An isoleucine in a surface loop is the most distinctive residue of this site, offering a branched, nonpolar side chain among neighbours that include asparagines and a lysine. It belongs to the target, an immunoglobulin-like domain-containing protein from Bacillota, of which the sequence below may be a single domain. The binder is an 86-residue miniprotein. Every structure and binding effect described here is computed rather than measured.

Target sequence: TVSGKTADTAEISVKVPAKTDADQDAVNAEAAKIKSVAEPVKNAINLTLPTVGEGYTITIKSSNNESVIAKDGKITPPSTDTTVKLIFTVKHTVSGKTADTAEISVKVPAKTAKQN

Starting binder sequence: QNYEIDYDDMQKAWDKYPPASQANQQLTQQYFNDMVEYMVENDISPDEDIDGLEDDAGLSPEEREAKKIGRAMFKEYKKIRRAKRQ

The isoleucine is Ile45, and the binder's first helix gathers Tyr7, Met10, Gln11 and Trp14 around it. From the second helix, Gln26, Gln29 and Asn33 hydrogen-bond to the target's backbone between Glu39 and Asn46, while Glu37 forms a salt bridge with target Lys42. Each trial mutates the parent, meaning the best design so far, and is judged against it.

Once Phe32Tyr, Asn33His and Glu37Tyr are made in the first trial, the predicted interaction is severely undermined. The variant cannot be placed reliably on the target. In the parent, Asn33 bonds to the backbone of target Lys42 and Asn43, Glu37 engages Lys42 and Thr112, and Phe32 only grazes Ile45. Rings at 33 and 37 may disrupt this polar network, although no single mutation can be blamed.

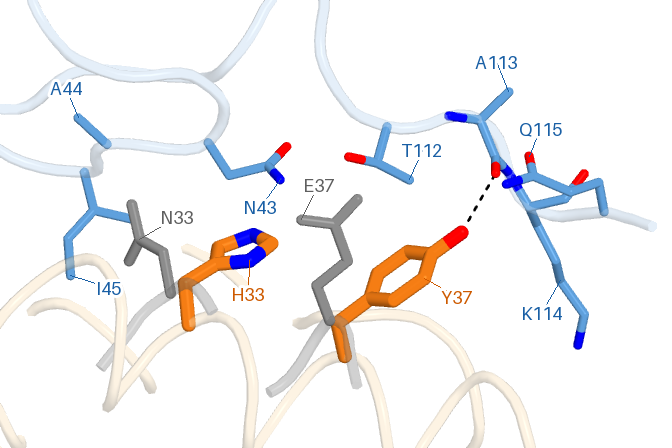
Asn33His and Glu37Tyr near target Asn43 and Thr112, with old side chains in gray, new ones in orange and target residues in blue. The close-ups each come from a single predicted structure, whose polar contacts are dashed; only those that persist from model to model count as bonds in the text.

Where Glu41Leu is made, the binder's predicted affinity climbs sharply. On the second helix, glutamate hardly reaches target Thr112, whereas leucine packs against it, plausibly because a hydrocarbon side chain suits threonine's methyl group better than a carboxylate does. Elsewhere, binder Asp43 gains a salt bridge to target Lys114, and Met10 loosens from Ile45. This variant becomes the parent.

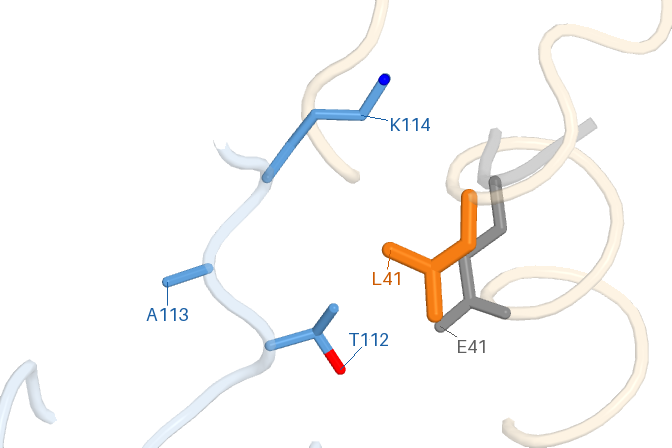
Glu41Leu beside target Thr112, Ala113 and Lys114.

With Tyr7Ala, modelled binding suffers. The tyrosine hydrogen-bonds to target Asn43 and packs against Asn43, Ile45, Pro77 and Lys111, while alanine reaches only Pro77. Binder residues 3 to 5 pick up new contacts, but these apparently cannot replace a ring that spans separate target loops. The mutation is dropped.

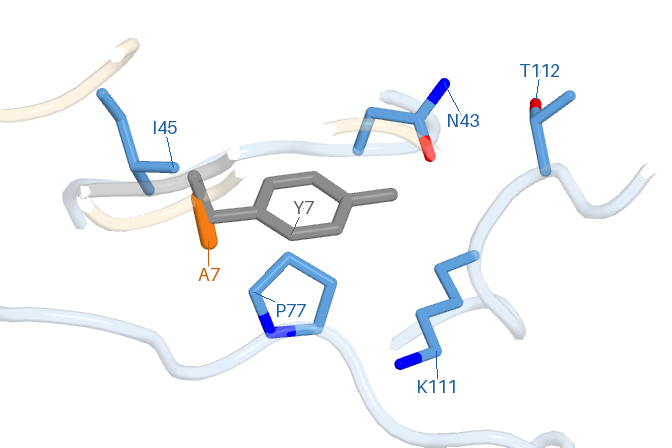
Tyr7Ala among target Asn43, Ile45, Pro77 and Lys111.

Introduced together, Tyr3Gln, Asn33Lys and Asp43Ala are a major setback for predicted binding. No dependable model of the complex emerges. Alanine cannot keep the salt bridge from binder Asp43 to target Lys114, and a long cationic residue at 33 may sit badly near target Lys42. Tyr3 has little contact to lose, but the individual effects remain unresolved.

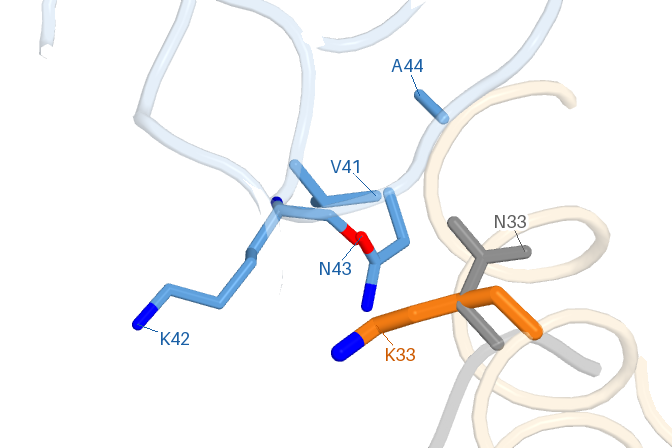
Asn33Lys beside target Val41, Lys42, Asn43 and Ala44.

Once Gln26Thr is made, the computed interaction is weakened. Glutamine on the second helix bonds to the backbone of target Glu39 and rests against Thr48. Threonine hydrogen-bonds to Thr48 but loses Glu39, suggesting that it is too short to bridge the two sides of this loop. The parent keeps Gln26.

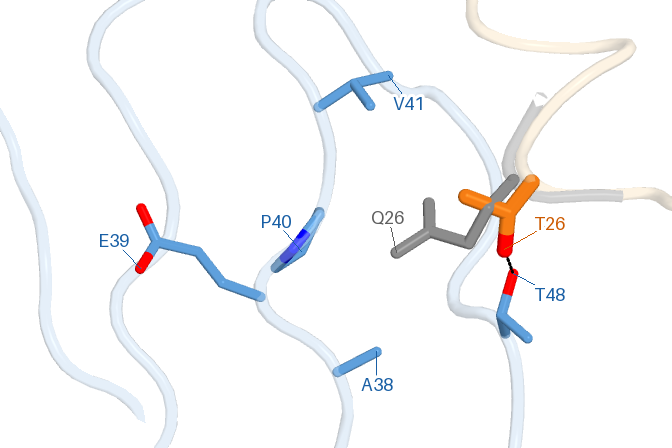
Gln26Thr between target Glu39 and Thr48.

Where Gln11Thr, Gln26Leu and Glu37Ile are combined, predicted affinity falls steeply. The binder's position becomes uncertain, so only the old contacts inform the result. Gln11 lies against target Ile45 and Lys74, and neither leucine nor isoleucine can supply the side-chain bonds that Gln26 makes to Glu39 and Glu37 makes to Lys42 and Thr112. Any of these could matter.

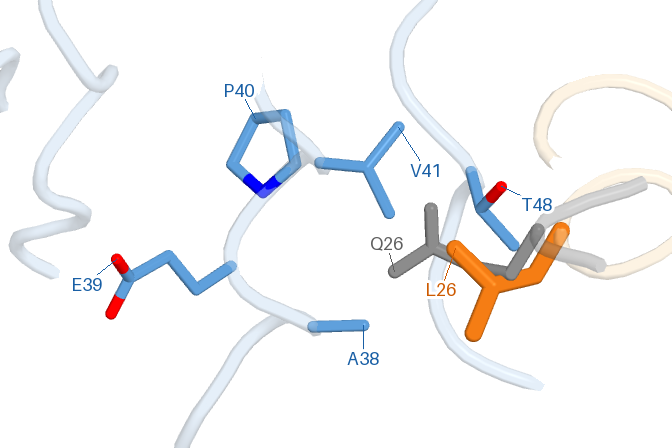
Gln26Leu near target Glu39, Pro40 and Thr48.

With Tyr7Val, Gln25Pro and Asn33Leu, computed binding suffers heavily. Val7 touches target Thr76 and Pro77 but gives up Asn43, Ile45 and Lys111. Leu33 trades backbone hydrogen bonds for packing on Asn43 and Ala44, and Pro25 loses a faint contact with Thr48. Binder Gln26 also releases Glu39, while Gln29 and Gln30 leave Val41, perhaps because proline distorts their helix. A new contact from binder Ile5 to Asn43 does not compensate.

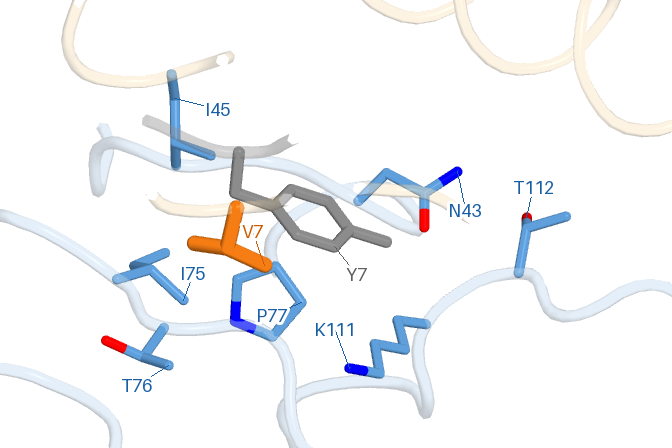
Tyr7Val among target Asn43, Thr76, Pro77 and Lys111.

Introduced into the same parent, Trp14Leu, Gln30Ile and Glu37His are a severe setback for expected binding. The resulting pose is too uncertain to interpret. The mutations remove the broad indole covering target Ile45 and Asn46, alter the residue against Val41, and withdraw the negative charge opposite Lys42. Every variant so far that replaces Glu37 fares badly, although always with other mutations present.

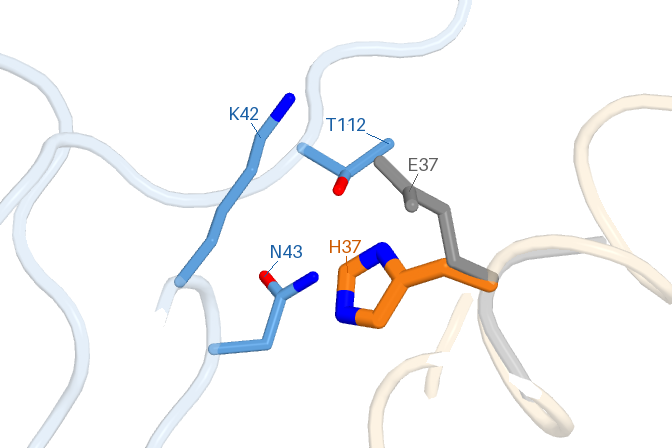
Glu37His, laid onto the parent's pose, near target Lys42, Asn43 and Thr112.

Once Tyr3Arg, Met10Leu and Asn33Val are made, the predicted interaction is strengthened. Arg3, in the N-terminal loop, forms a backbone-to-backbone hydrogen bond with target Gln115, and Leu10 packs on Ile45, which methionine only brushed. Val33 gives up asparagine's hydrogen bonds but stays against target Asn43, so those bonds appear dispensable here. Binder Glu4, Ile5 and Leu41 gain packing on Lys114, Asn43 and Gln115 respectively, while the Asp43 salt bridge and Gln29's contact with Val41 disappear. The credit cannot be divided, and all three mutations pass into the new parent.

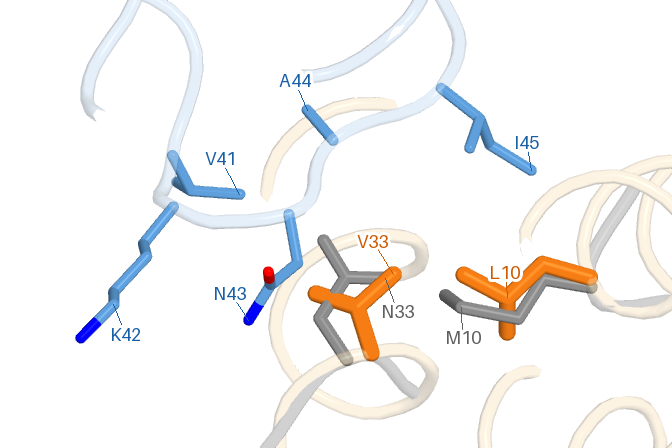
Asn33Val and Met10Leu beside target Lys42, Asn43 and Ile45.

Where Tyr7Phe, Trp14Thr and Leu41His are made, modelled affinity drops a long way. Phe7 retains much of tyrosine's packing but loses target Ile45 and, lacking a hydroxyl, the bond to Asn43. Thr14 keeps Ile45 but not Asn46, although binder Gln29 now packs there. His41 leaves Thr112 and scarcely meets Gln115. The interface seems to thin at several places at once.

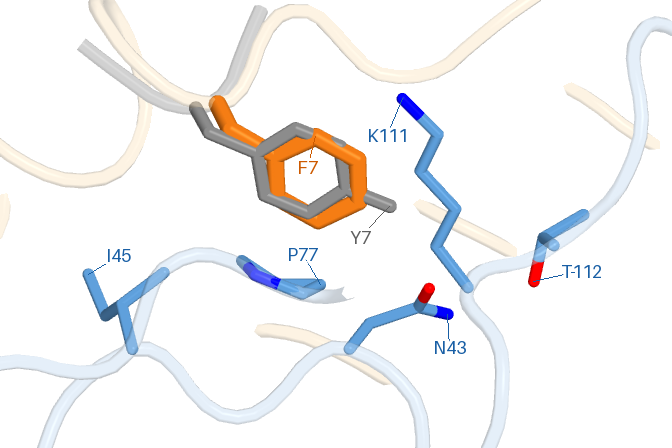
Tyr7Phe among target Asn43, Ile45, Pro77 and Lys111.

With Leu41His alone, predicted binding suffers. Histidine hydrogen-bonds to target Gln115, and binder Gln22 gains a bond to the backbone of Leu49, but leucine's packing on Thr112 and Gln115 is gone. As with the original glutamate, a polar residue seems to serve this position less well. The loss is smaller than in the preceding trial, suggesting that the mutations at 7 or 14 contributed there.

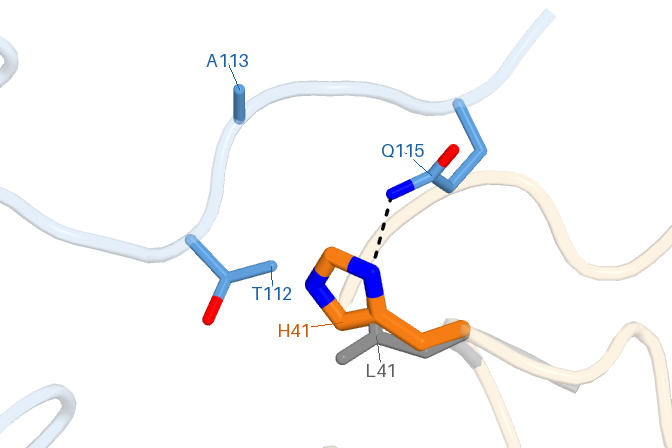
Leu41His beside target Thr112, Ala113 and Gln115.

Introduced as a set, Asn2Arg, Leu10Glu and Gln30Glu are a large setback for computed binding. Position 2 makes no lasting contact in either form, and the glutamates still lie against target Ile45 and Val41. Placing carboxylates on these nonpolar side chains probably costs hydration without supplying a charged partner. Binder Tyr7 also loses its packing on Asn43, and Leu41 slips off Gln115.

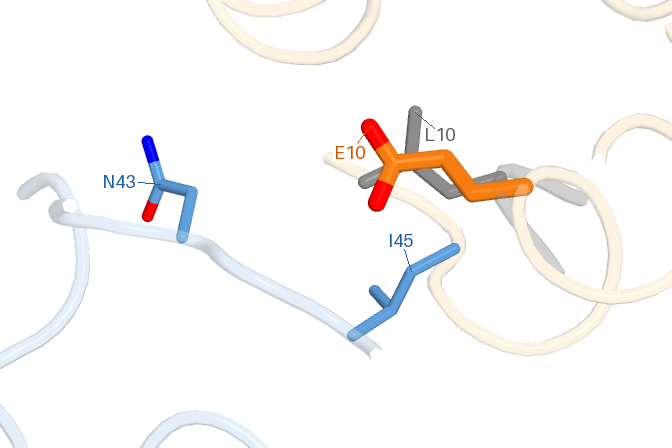
Leu10Glu beside target Asn43 and Ile45.

Once Leu41Pro is made, the modelled interaction is badly undermined. No trustworthy pose remains. Proline lacks the reach that lets leucine cover target Thr112 and Gln115, and it cannot donate a backbone hydrogen bond within the helix. Both lost packing and a deformed helix are therefore plausible causes.

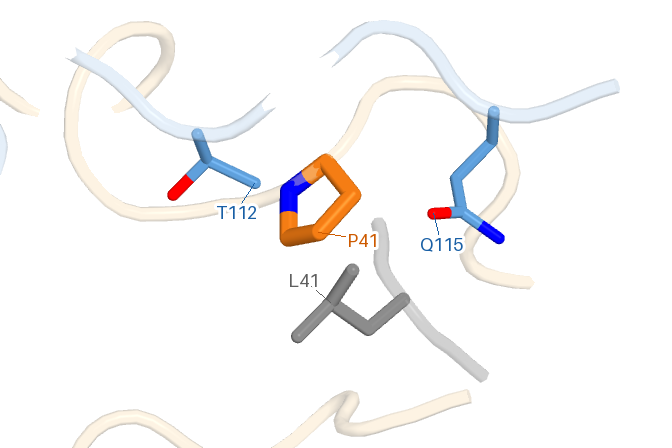
Leu41Pro, laid onto the parent's pose, near target Thr112 and Gln115.

Where Gln30Arg is made, predicted affinity is essentially preserved. Arginine packs on target Val41 as glutamine does, presumably through the methylene stretch that both possess. The position thus tolerates a positive charge, but without a clear gain the parent retains Gln30.

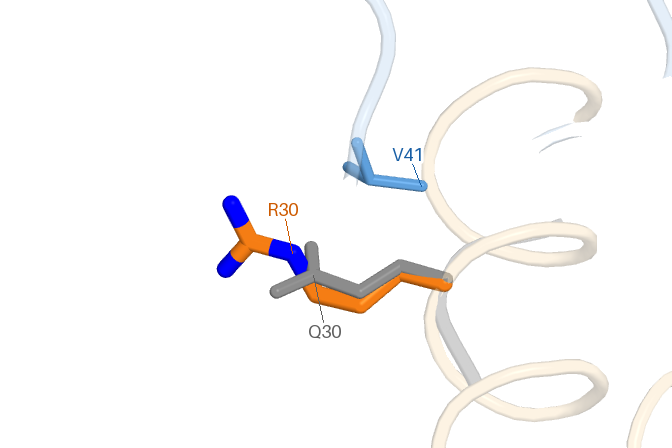
Gln30Arg against target Val41.

With Gln25Glu, Gln26Met and Val40Thr, expected binding is largely unaffected. Glu25 turns glancing contacts into a hydrogen bond with target Asn46 and packing on Thr48, while Thr40 just reaches Gln115. Met26 forfeits the bond to Glu39 but spans Ala38 and Thr48. Its length may succeed where threonine falls short, or Glu25 may offset a loss. None of these mutations is carried forward.

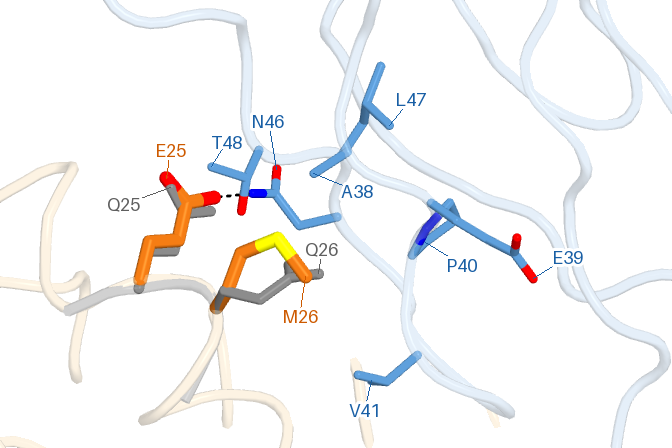
Gln26Met and Gln25Glu near target Ala38, Asn46 and Thr48.

Introduced into this binder, Thr28Ser, Asp34Glu and Asp43Gly are an improvement for predicted binding. None of these positions holds a steady contact with the target before or after, so the contacts do not explain the gain. An effect on the binder's own conformation is conceivable, since 28 and 34 lie in the second helix and 43 in the following loop. The variant becomes the parent.

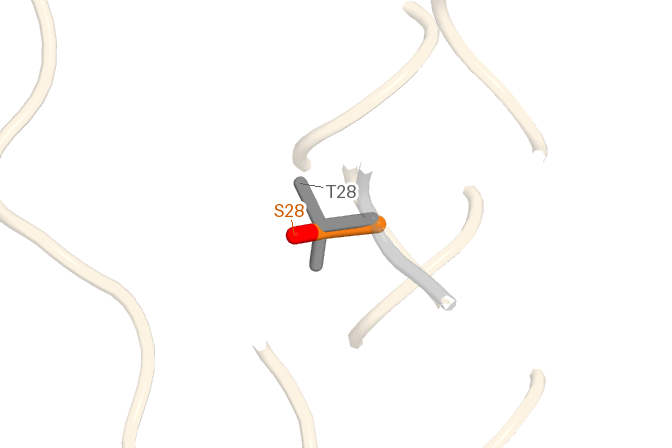
Thr28Ser, with no target residue close enough to be drawn.

Once Glu4Lys is made, the predicted interaction is weakened. Glutamate in the binder's N-terminal loop packs against target Lys114, whereas lysine only skims it. Repulsion between like charges is a reasonable explanation, even though the parent shows no salt bridge here. Glu4 is retained.

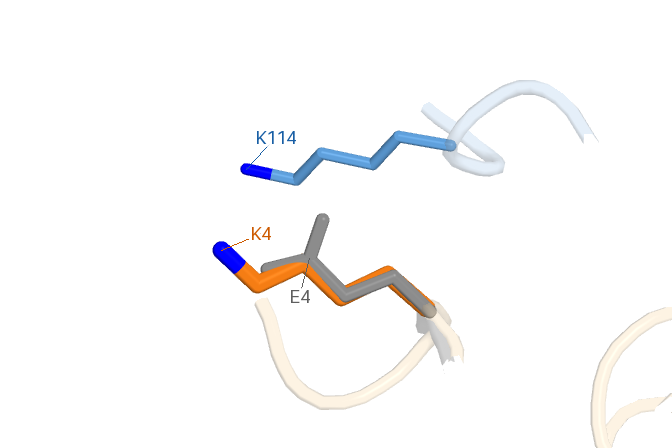
Glu4Lys beside target Lys114.

The best design overall therefore carries Tyr3Arg, Met10Leu, Thr28Ser, Asn33Val, Asp34Glu, Glu41Leu and Asp43Gly. It is predicted to bind far better than the starting design, and its interface is modelled with confidence.

Final binder sequence: QNREIDYDDLQKAWDKYPPASQANQQLSQQYFVEMVEYMVLNGISPDEDIDGLEDDAGLSPEEREAKKIGRAMFKEYKKIRRAKRQ

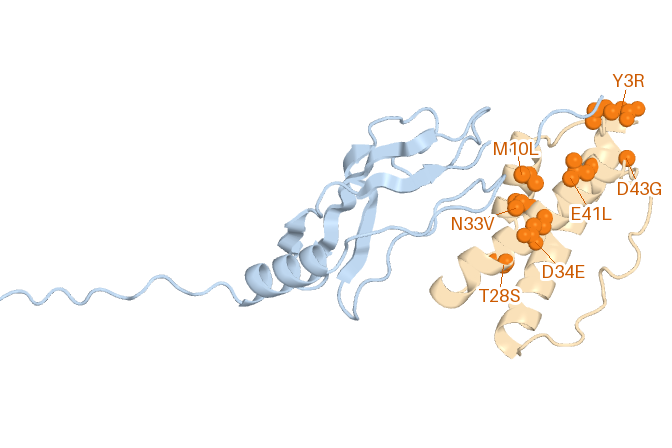
The whole final complex, with the target in pale blue, the binder in pale orange and side chains that differ from the start as orange spheres.

For this target, the predictions favor nonpolar cover over Ile45, provided by binder Leu10 and Trp14 with Gln11 alongside, and a tyrosine at 7 that bonds to Asn43 while reaching Pro77 and Lys111. They favor leucine at 41 against Thr112 and Gln115, and glutamate over lysine at 4, beside Lys114. The best-supported of these choices are Tyr7, Leu41 and Glu4, each tested by single mutation.

Along the second helix, the models favor a long side chain at 26, while position 30 accepts glutamine or arginine against target Val41. Gln29, never mutated, holds the backbone of Ile45 and Asn46. Evidence from combined mutations supports an acidic residue at 37 opposite Lys42, a compact one at 33 against Asn43, and arginine at 3 alongside the target's C-terminal residues. The predictions disfavor shortening residues 7 and 26, placing polar residues or proline at 41 and, less certainly, setting acidic side chains against the target's Ile45 and Val41.